# A nanobody against a HicB family antitoxin

One helical glutamate stood out on this target, a type II toxin-antitoxin system HicB family antitoxin from Bacteroidota. It lay in the middle of the binding site, where the starting nanobody held it with both side-chain and backbone hydrogen bonds.

Target sequence: MEHTLQVIIEHDKEGYYAFVPELPGCHTQGDSLDEVMKNIKEAVDLYMGTLRPAELKRLSKKRVYTTSMPVSLG

Starting nanobody: EVQLVESGGGLVQTGDSLRLSCAASGSNVNDHAMAWFRQAPGKQRELVARVFSNGFTYYADFAKVRFTISRDTAKQTVYLQMSSLRPEDTAVYYCAVARGGKVYWGQGTQVTVSS

The predicted pose of the binder on its target:
């Protein structure tokens, strides 16, 4: 069974930053969207190598929902 | 095919420094993230540090101050400089590379820190 992880990418004047909220410490940066996507994939692959079966099970049971809401920037 | 060979481990005293090396063979290894992991007997394997092809590095909290990962692209080698070693740093240290959706591992090098 395939499990999906959320990847958050931020872009500002300093470049691209990517992280995986479900995997604490799994993050990277780059100068382009393509670079940061490649790097975060490799970071995830390496991170998954540290997980024991019990941790994989807990990860597979977690439900992550994302949504959007309007706000006033004052 | 990628092969990784770690070296530089050994028996040292508390407070000593040690530099581990991981020589990689295979084409285009420099284009991929590499990392050091460690595993003490009976413990879970844990990330020590990782370096990406663009030079960005990440360290586990226990390693942030005392360890430095670096990469020599000409030699396709990644290093782990460890300083102020403590008995709890005793472990087998493994090098890894993430390439093509796979993770390739070395056989590990033992580091033992005596009090």
């Amino acid at each position: 069974m395939e499990h999906t992880l959320q990847v958050i990418i931020e872009h500002d004047k300093e470049g691209y930053y990517a992280f995986v909220p479900e995997l604490p410490g799994c993050h990277t940066q780059g100068d382009s969207l393509d670079e940061v996507m490649k790097n975060i994939k490799e970071a995830v692959d390496l991170y998954m190598g540290t997980l024991r079966p019990a941790e994989l099970k807990r990860l597979s049971k977690k439900r992550v929902y994302t949504t959007s809401m309007p706000v006033s920037l004052g | 095919e990628v092969q990784l060979v770690e070296s530089g481990g050994g028996l040292v005293q508390t407070g000593d420094s040690l530099r581990l090396s991981c020589a990689a063979s295979g084409s285009n290894v420099n284009d991929h993230a590499m990392a050091w992991f460690r595993q003490a007997p009976g413990k879970q394997r844990e990330l020590v540090a990782r370096v990406f092809s663009n030079g960005f590095t990440y360290y586990a909290d226990f390693a942030k101050v005392r360890f430095t990962i670096s990469r020599d692209t000409a030699k396709q080698t990644v290093y782990l400089q460890m300083s102020s070693l403590r008995p709890e740093d005793t472990a087998v240290y493994y090098c890894a590379v993430a390439r093509g959706g796979k993770v390739y591992w070395g056989q590990g090098t033992q580091v033992t820190v005596s009090s």

All structures and binding outcomes here were computed, not measured. Numbering runs sequentially along each chain and follows no antibody scheme.

That glutamate, target E42, was bonded to binder H32 and the backbone of A33 in CDR1. A helical turn away, target L46 sat among binder A35, F37, A98 and V103. CDR2 covered the target strand from H27 to Q29, while binder Q44, in the framework, reached target T50, R52 and E55.

## CDR1 and CDR2 beside target K38 and N39

Take D31W, in CDR1. It was predicted to hurt binding badly relative to the starting design. Binder D31 had hydrogen-bonded to target K38 through its backbone, which tryptophan could in principle also do, yet the variant could not be placed reliably on the target. The starting design remained the current lead.

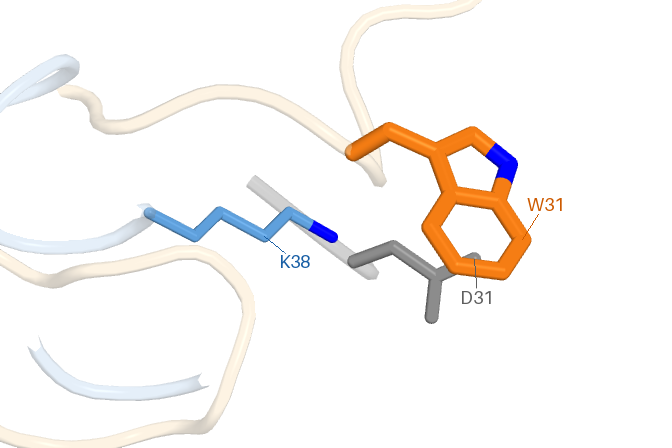
D31W beside target K38, with the old side chain in gray, the new one in orange and target residues in blue. These views use one predicted model apiece and draw its polar contacts as dashes; only those that persist from model to model count as bonds in the text.

When F52N was applied in CDR2, predicted binding went down. The phenylalanine had rested against target T28, N39 and A43, whereas the asparagine touched and hydrogen-bonded to N39 alone. Binder R50 gained a bond to target T28, and binder S53 gained bonds to target E42, but CDR1 lost its bonds to target K38 and E42. That disturbance probably outweighed the gains, and the edit was dropped.

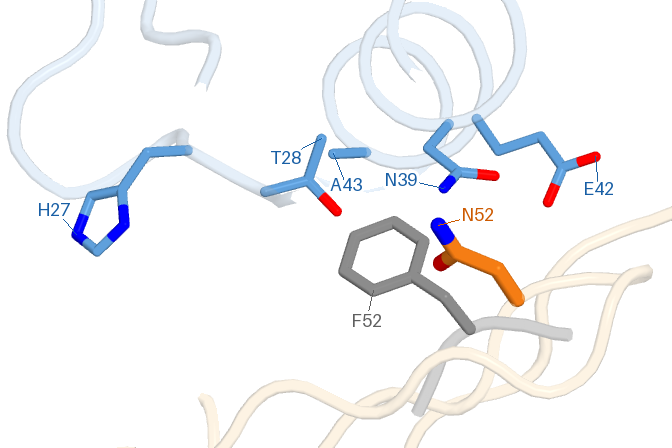
F52N with target H27, T28, N39, E42 and A43.

The outcome of D31F was a much less stable modelled complex. An aromatic ring replaced the small acid in CDR1, and no dependable binding arrangement emerged in which to look for the backbone bond to target K38.

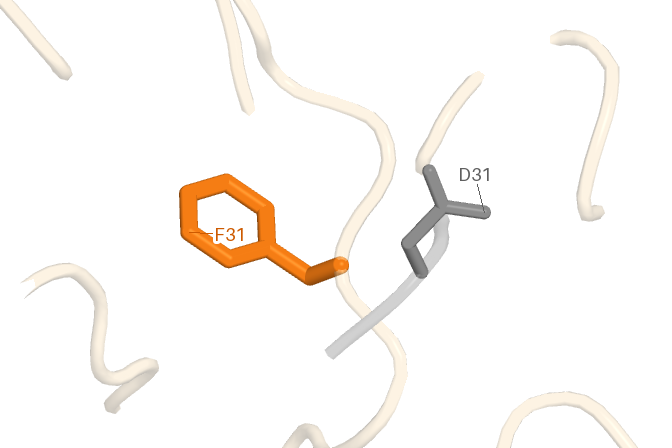
D31F laid onto the earlier design's pose, with no target residue near enough to draw.

After D31T, the nanobody was expected to bind far more loosely. Threonine is polar and close to aspartate in size, yet its variant also lacked a trustworthy placement. Excess bulk alone therefore seemed a poor explanation for the sensitivity of this position.

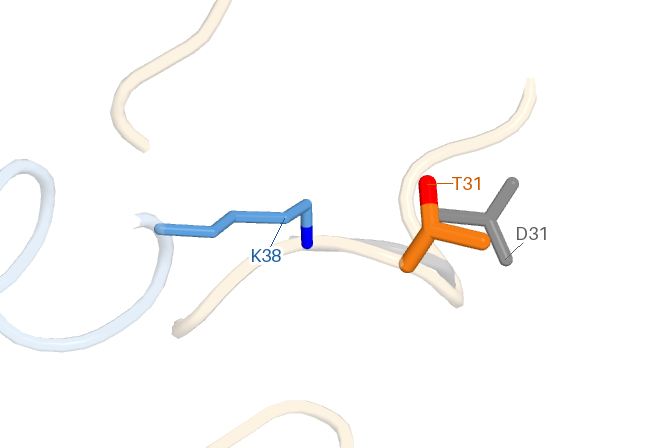
D31T laid onto the earlier design's pose, beside target K38.

All told, the D31I variant bound much more weakly in the prediction. With a branched hydrophobic residue in place of the aspartate, the docking was again uncertain. All these replacements had removed a negative charge near target K38, a plausible common cause, and none was kept.

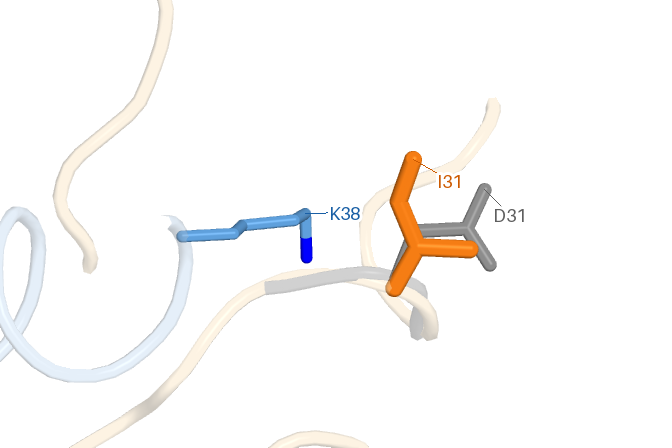
D31I superimposed on the earlier design's pose, with target K38.

Now consider F52E, in CDR2. It helped predicted binding and became the current lead. Glutamate gave up the ring's packing against target T28 and A43, but stayed against N39 and hydrogen-bonded to T28 and N39, linking the target's strand and helix. Binder N54 gained a bond to target E35, while binder R50 lost its bond to the target G25 backbone.

Threonine and asparagine both offer donors to a carboxylate, so this spot probably suited a polar residue with enough reach. Unlike the shorter asparagine, glutamate also left the CDR1 bonds intact.

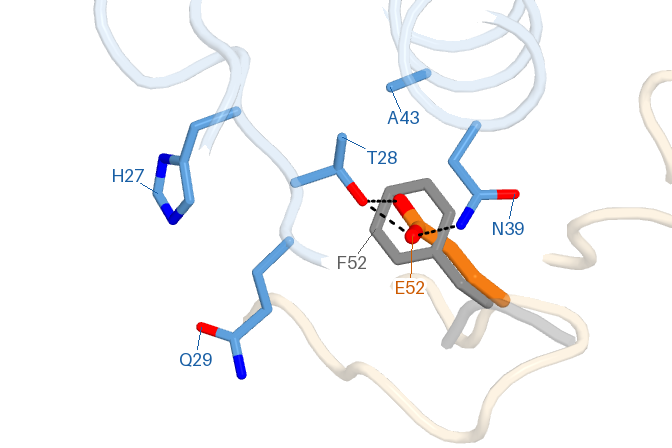
F52E among target H27, T28, Q29, N39 and A43.

## Around target E42 and L46

With R50L applied to the F52E lead, computed binding fell steeply. In that lead, this CDR2 arginine hydrogen-bonded to the backbone of target H27 and lay against A43 and L46. Leucine kept only the L46 contact. It could apparently stand in for part of the arginine's hydrocarbon stem, but had neither the length nor the donor to engage the strand.

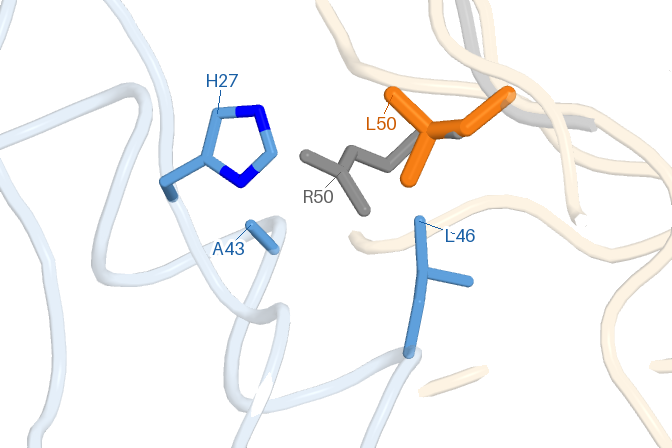
R50L with target H27, A43 and L46.

The predicted outcome of H32K, in CDR1, was a severely destabilized complex. Histidine had both leaned on target E42 and hydrogen-bonded to it. Lysine might seem a natural partner for a glutamate, but the variant found no convincing position on the target. The ring's shape and bonding geometry may have mattered more than a positive charge.

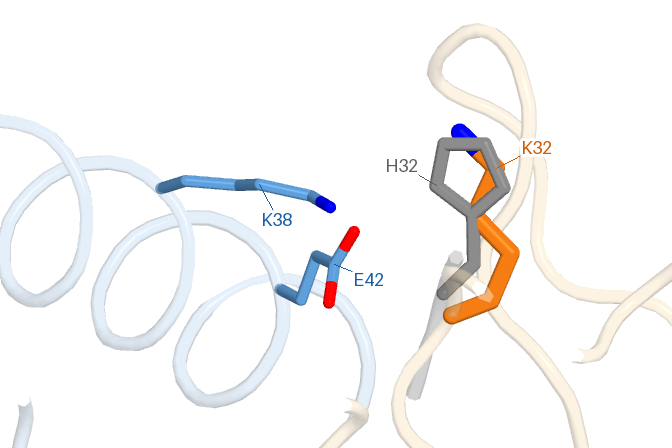
H32K beside target K38 and E42.

After A98H, in CDR3, the modelled binding was far looser. The alanine methyl had fitted against target E42 and L46, and there was probably no room for an imidazole ring. The variant's placement was too uncertain to confirm such crowding.

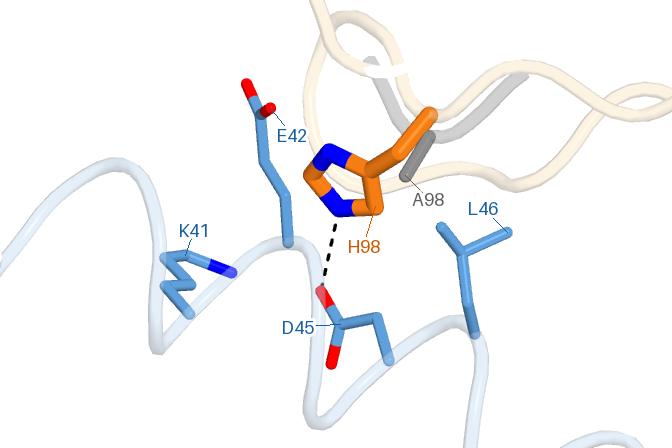
A98H facing target K41, E42, D45 and L46.

On balance, the S53F variant was predicted to bind about as well as the current lead. This CDR2 serine had only grazed target K38 and N39, while phenylalanine lay against those residues and E35. In exchange, binder N54 lost its bond to the target Q29 backbone and its packing against E35, and binder F56 came away from target H27. The gains and losses seemed to cancel, and the edit was not kept.

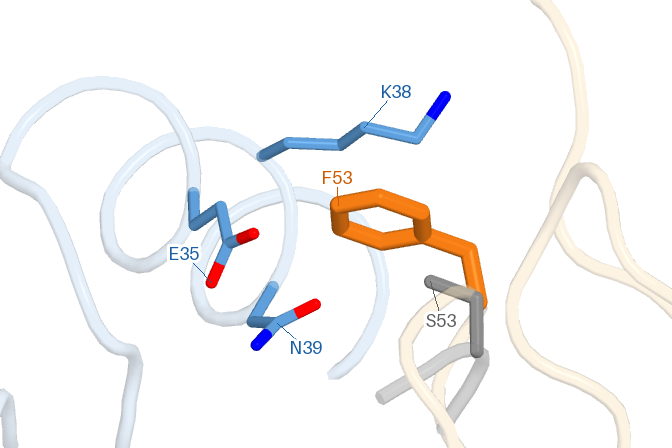
S53F with target E35, K38 and N39.

Turn to S53R, at the same position. It hurt predicted binding. Where serine had made little contact, arginine formed a salt bridge with target E42, but it also brought positive charge close to target K38, and binder F56 lost its contact with target H27. On a helix face of mixed charge, repulsion may have cost more than the salt bridge returned.

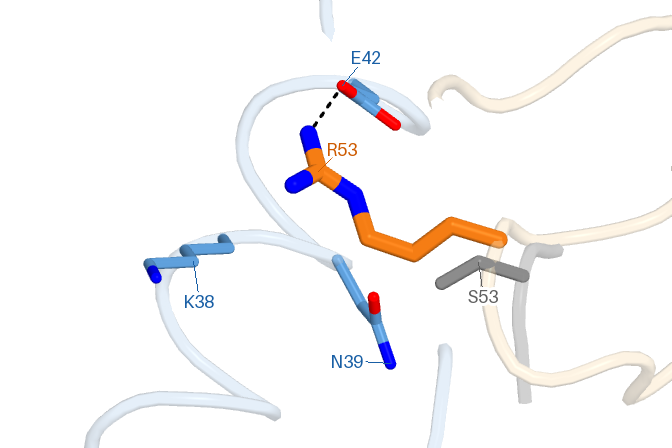
S53R with target K38, N39 and E42.

## Binder positions 31 and 50

When D31R went into the current lead, still carrying F52E alone, predicted binding dropped sharply. The backbone bond to target K38 survived, although binder F56 lost contact with target H27. Those contacts hardly explained so large a fall. Reversing the charge in the neighbourhood of the target lysine was a likelier cause.

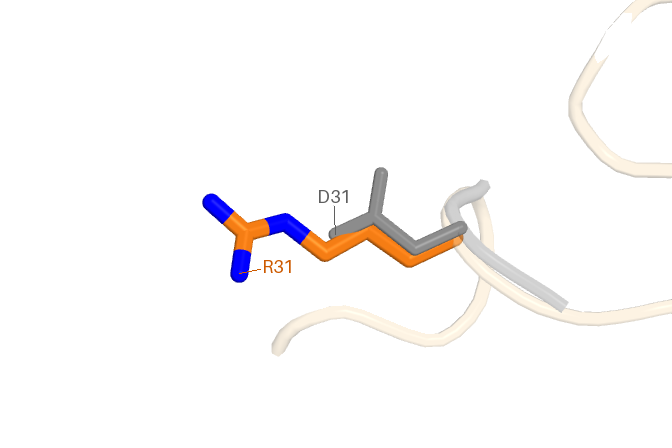
D31R, with no target residue close enough to be drawn.

For R50K, the computed outcome was a greatly destabilized complex. Lysine preserved the charge, but no reliable structure showed it taking over the contacts with target H27, A43 and L46. Charge alone was evidently insufficient, perhaps because lysine lacks the reach and the flat, hydrogen-bonding end of arginine.

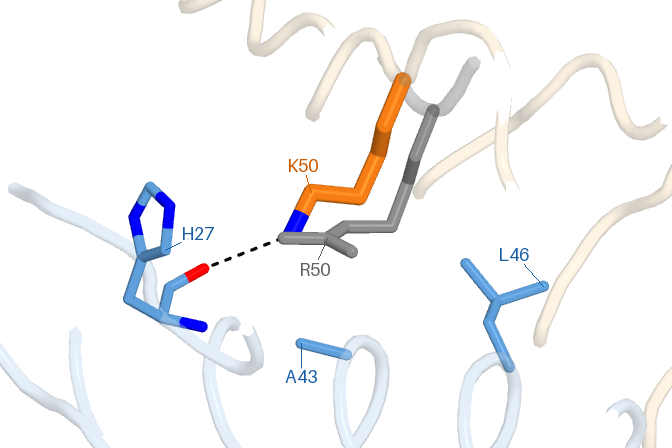
R50K near target H27, A43 and L46.

After R50V, the nanobody was expected to hold the target much more loosely. Valine touched target L46 but gave up A43 and the bond to the H27 backbone. Binder E52 also lost its bond to target N39, and binder Y58 its packing against target H27, suggesting that the arginine helped to seat its CDR2 neighbours.

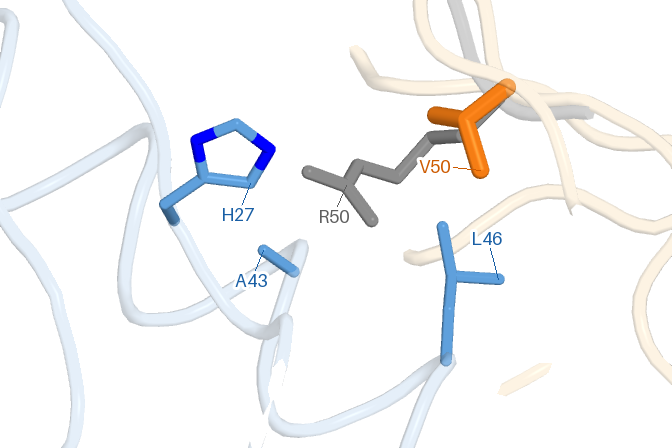
R50V alongside target H27, A43 and L46.

All told, the D31E variant bound much like the current lead in the prediction, and aspartate stayed. Glutamate kept the backbone bond to target K38, but so had arginine, so that bond could not account for the difference. As the only tolerated replacement was another acid, the position appeared to need negative charge, even though no direct salt bridge was seen.

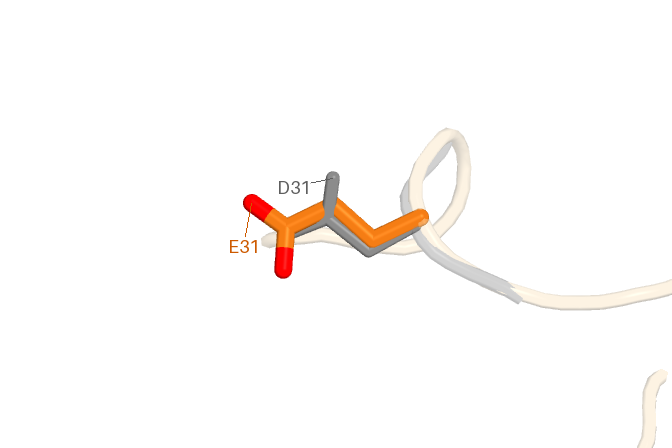
D31E, with no target residue within drawing distance.

Let's look at R50Y. It weakened predicted binding, though less than the other replacements there. Tyrosine reproduced the bond to the target H27 backbone and the packing against A43 and L46, so a long, flat side chain ending in a donor seemed to do part of arginine's job. The contacts did not explain the remaining shortfall, and arginine was retained.

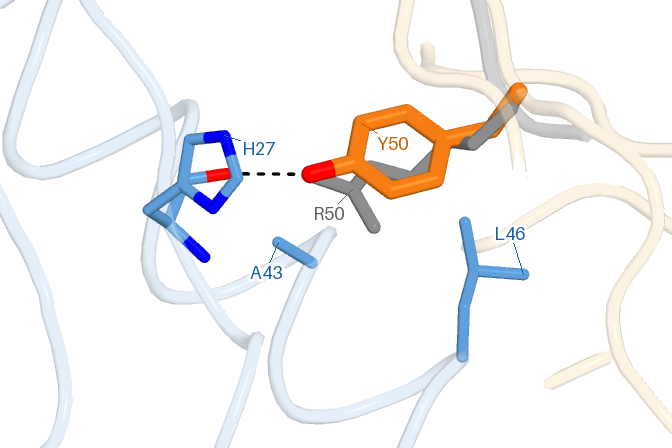
R50Y against target H27, A43 and L46.

## The target strand and the helix rim

When F56N was added to the F52E lead, predicted binding went up, and this variant became the current lead. The CDR2 phenylalanine had lain across target H27, T28 and Q29. Asparagine instead hydrogen-bonded to the Q29 backbone, which binder N54 released. Binder Y58 now settled against target T28 and bonded to it and to the Q29 backbone.

This polar strand seemed better served by hydrogen bonds than by a covering ring at position 56. Part of the benefit may have come from making room for the nearby tyrosine.

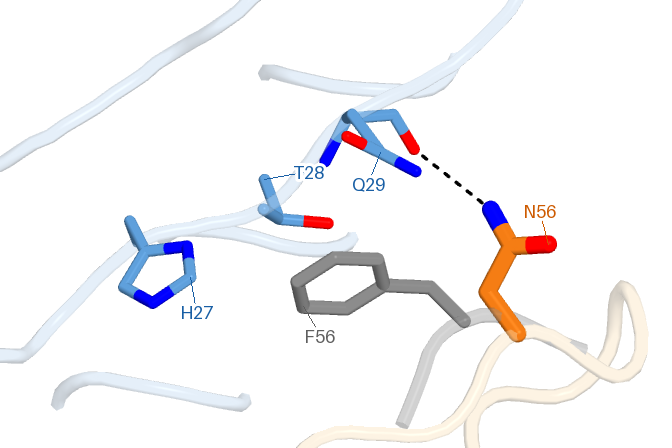
F56N along target H27, T28 and Q29.

The outcome of G101R, in CDR3, was a modelled complex about as stable as that of the F52E+F56N lead. Glycine had scarcely reached target K41 and D45. Arginine lay against D45 and formed a salt bridge with it, while binder Q44 lost its hydrogen bond to target R52. Salt bridges at a rim often gain little once water is displaced and a flexible side chain is fixed, which may have applied here. The edit was not kept.

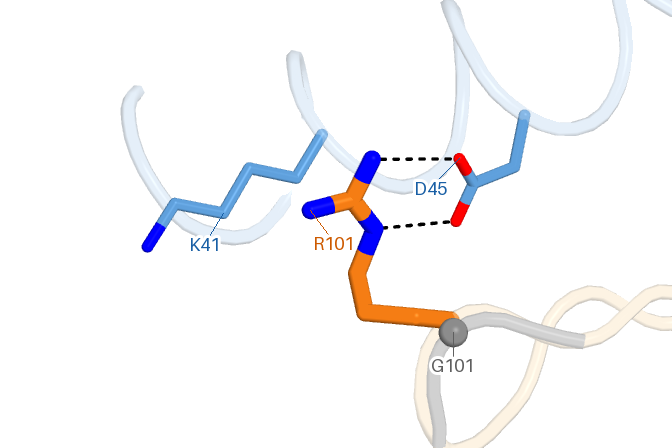
G101R beside target K41 and D45.

## The whole interface

The best design was F52E+F56N. It was predicted to bind far better than the starting nanobody, with moderate confidence in the modelled interface.

Final sequence: EVQLVESGGGLVQTGDSLRLSCAASGSNVNDHAMAWFRQAPGKQRELVARVESNGNTYYADFAKVRFTISRDTAKQTVYLQMSSLRPEDTAVYYCAVARGGKVYWGQGTQVTVSS

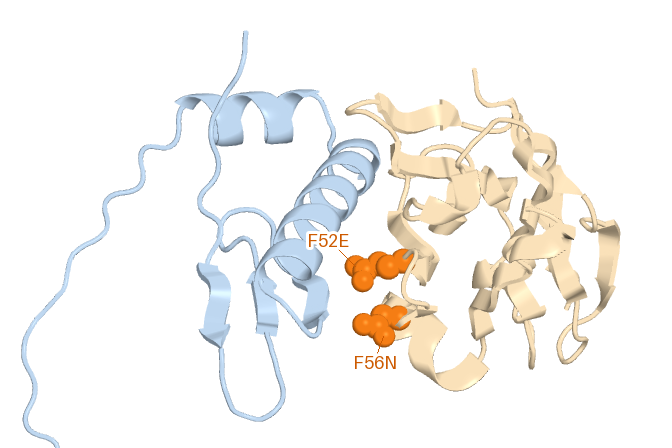
The final complex, with the target in pale blue, the binder in pale orange and the F52E+F56N side chains as orange spheres.

Along the target strand, the predictions favored well-placed hydrogen-bonding groups: binder E52 spanning target T28 and N39, binder N56 on the target Q29 backbone, and binder Y58 alongside. They preferred arginine at binder position 50, where it reached the target H27 backbone while lying against A43 and L46.

On the helix, they favored an acid at binder position 31, histidine at 32 against target E42, and a small residue at 98. Binder A35, F37 and V103 around target L46, and binder Q44 near target R52, also contributed contacts, though they were never varied.

The predictions argued against removing the charge at binder position 31, putting lysine at 32 or 50, shortening 50, or crowding 98. Asparagine at 52 and arginine at 53 were also disfavored, while extra contact from phenylalanine at 53 or arginine at 101 brought no clear gain. What they rewarded was a closer polar match between CDR2 and the target that left the CDR1 hold on the helix undisturbed.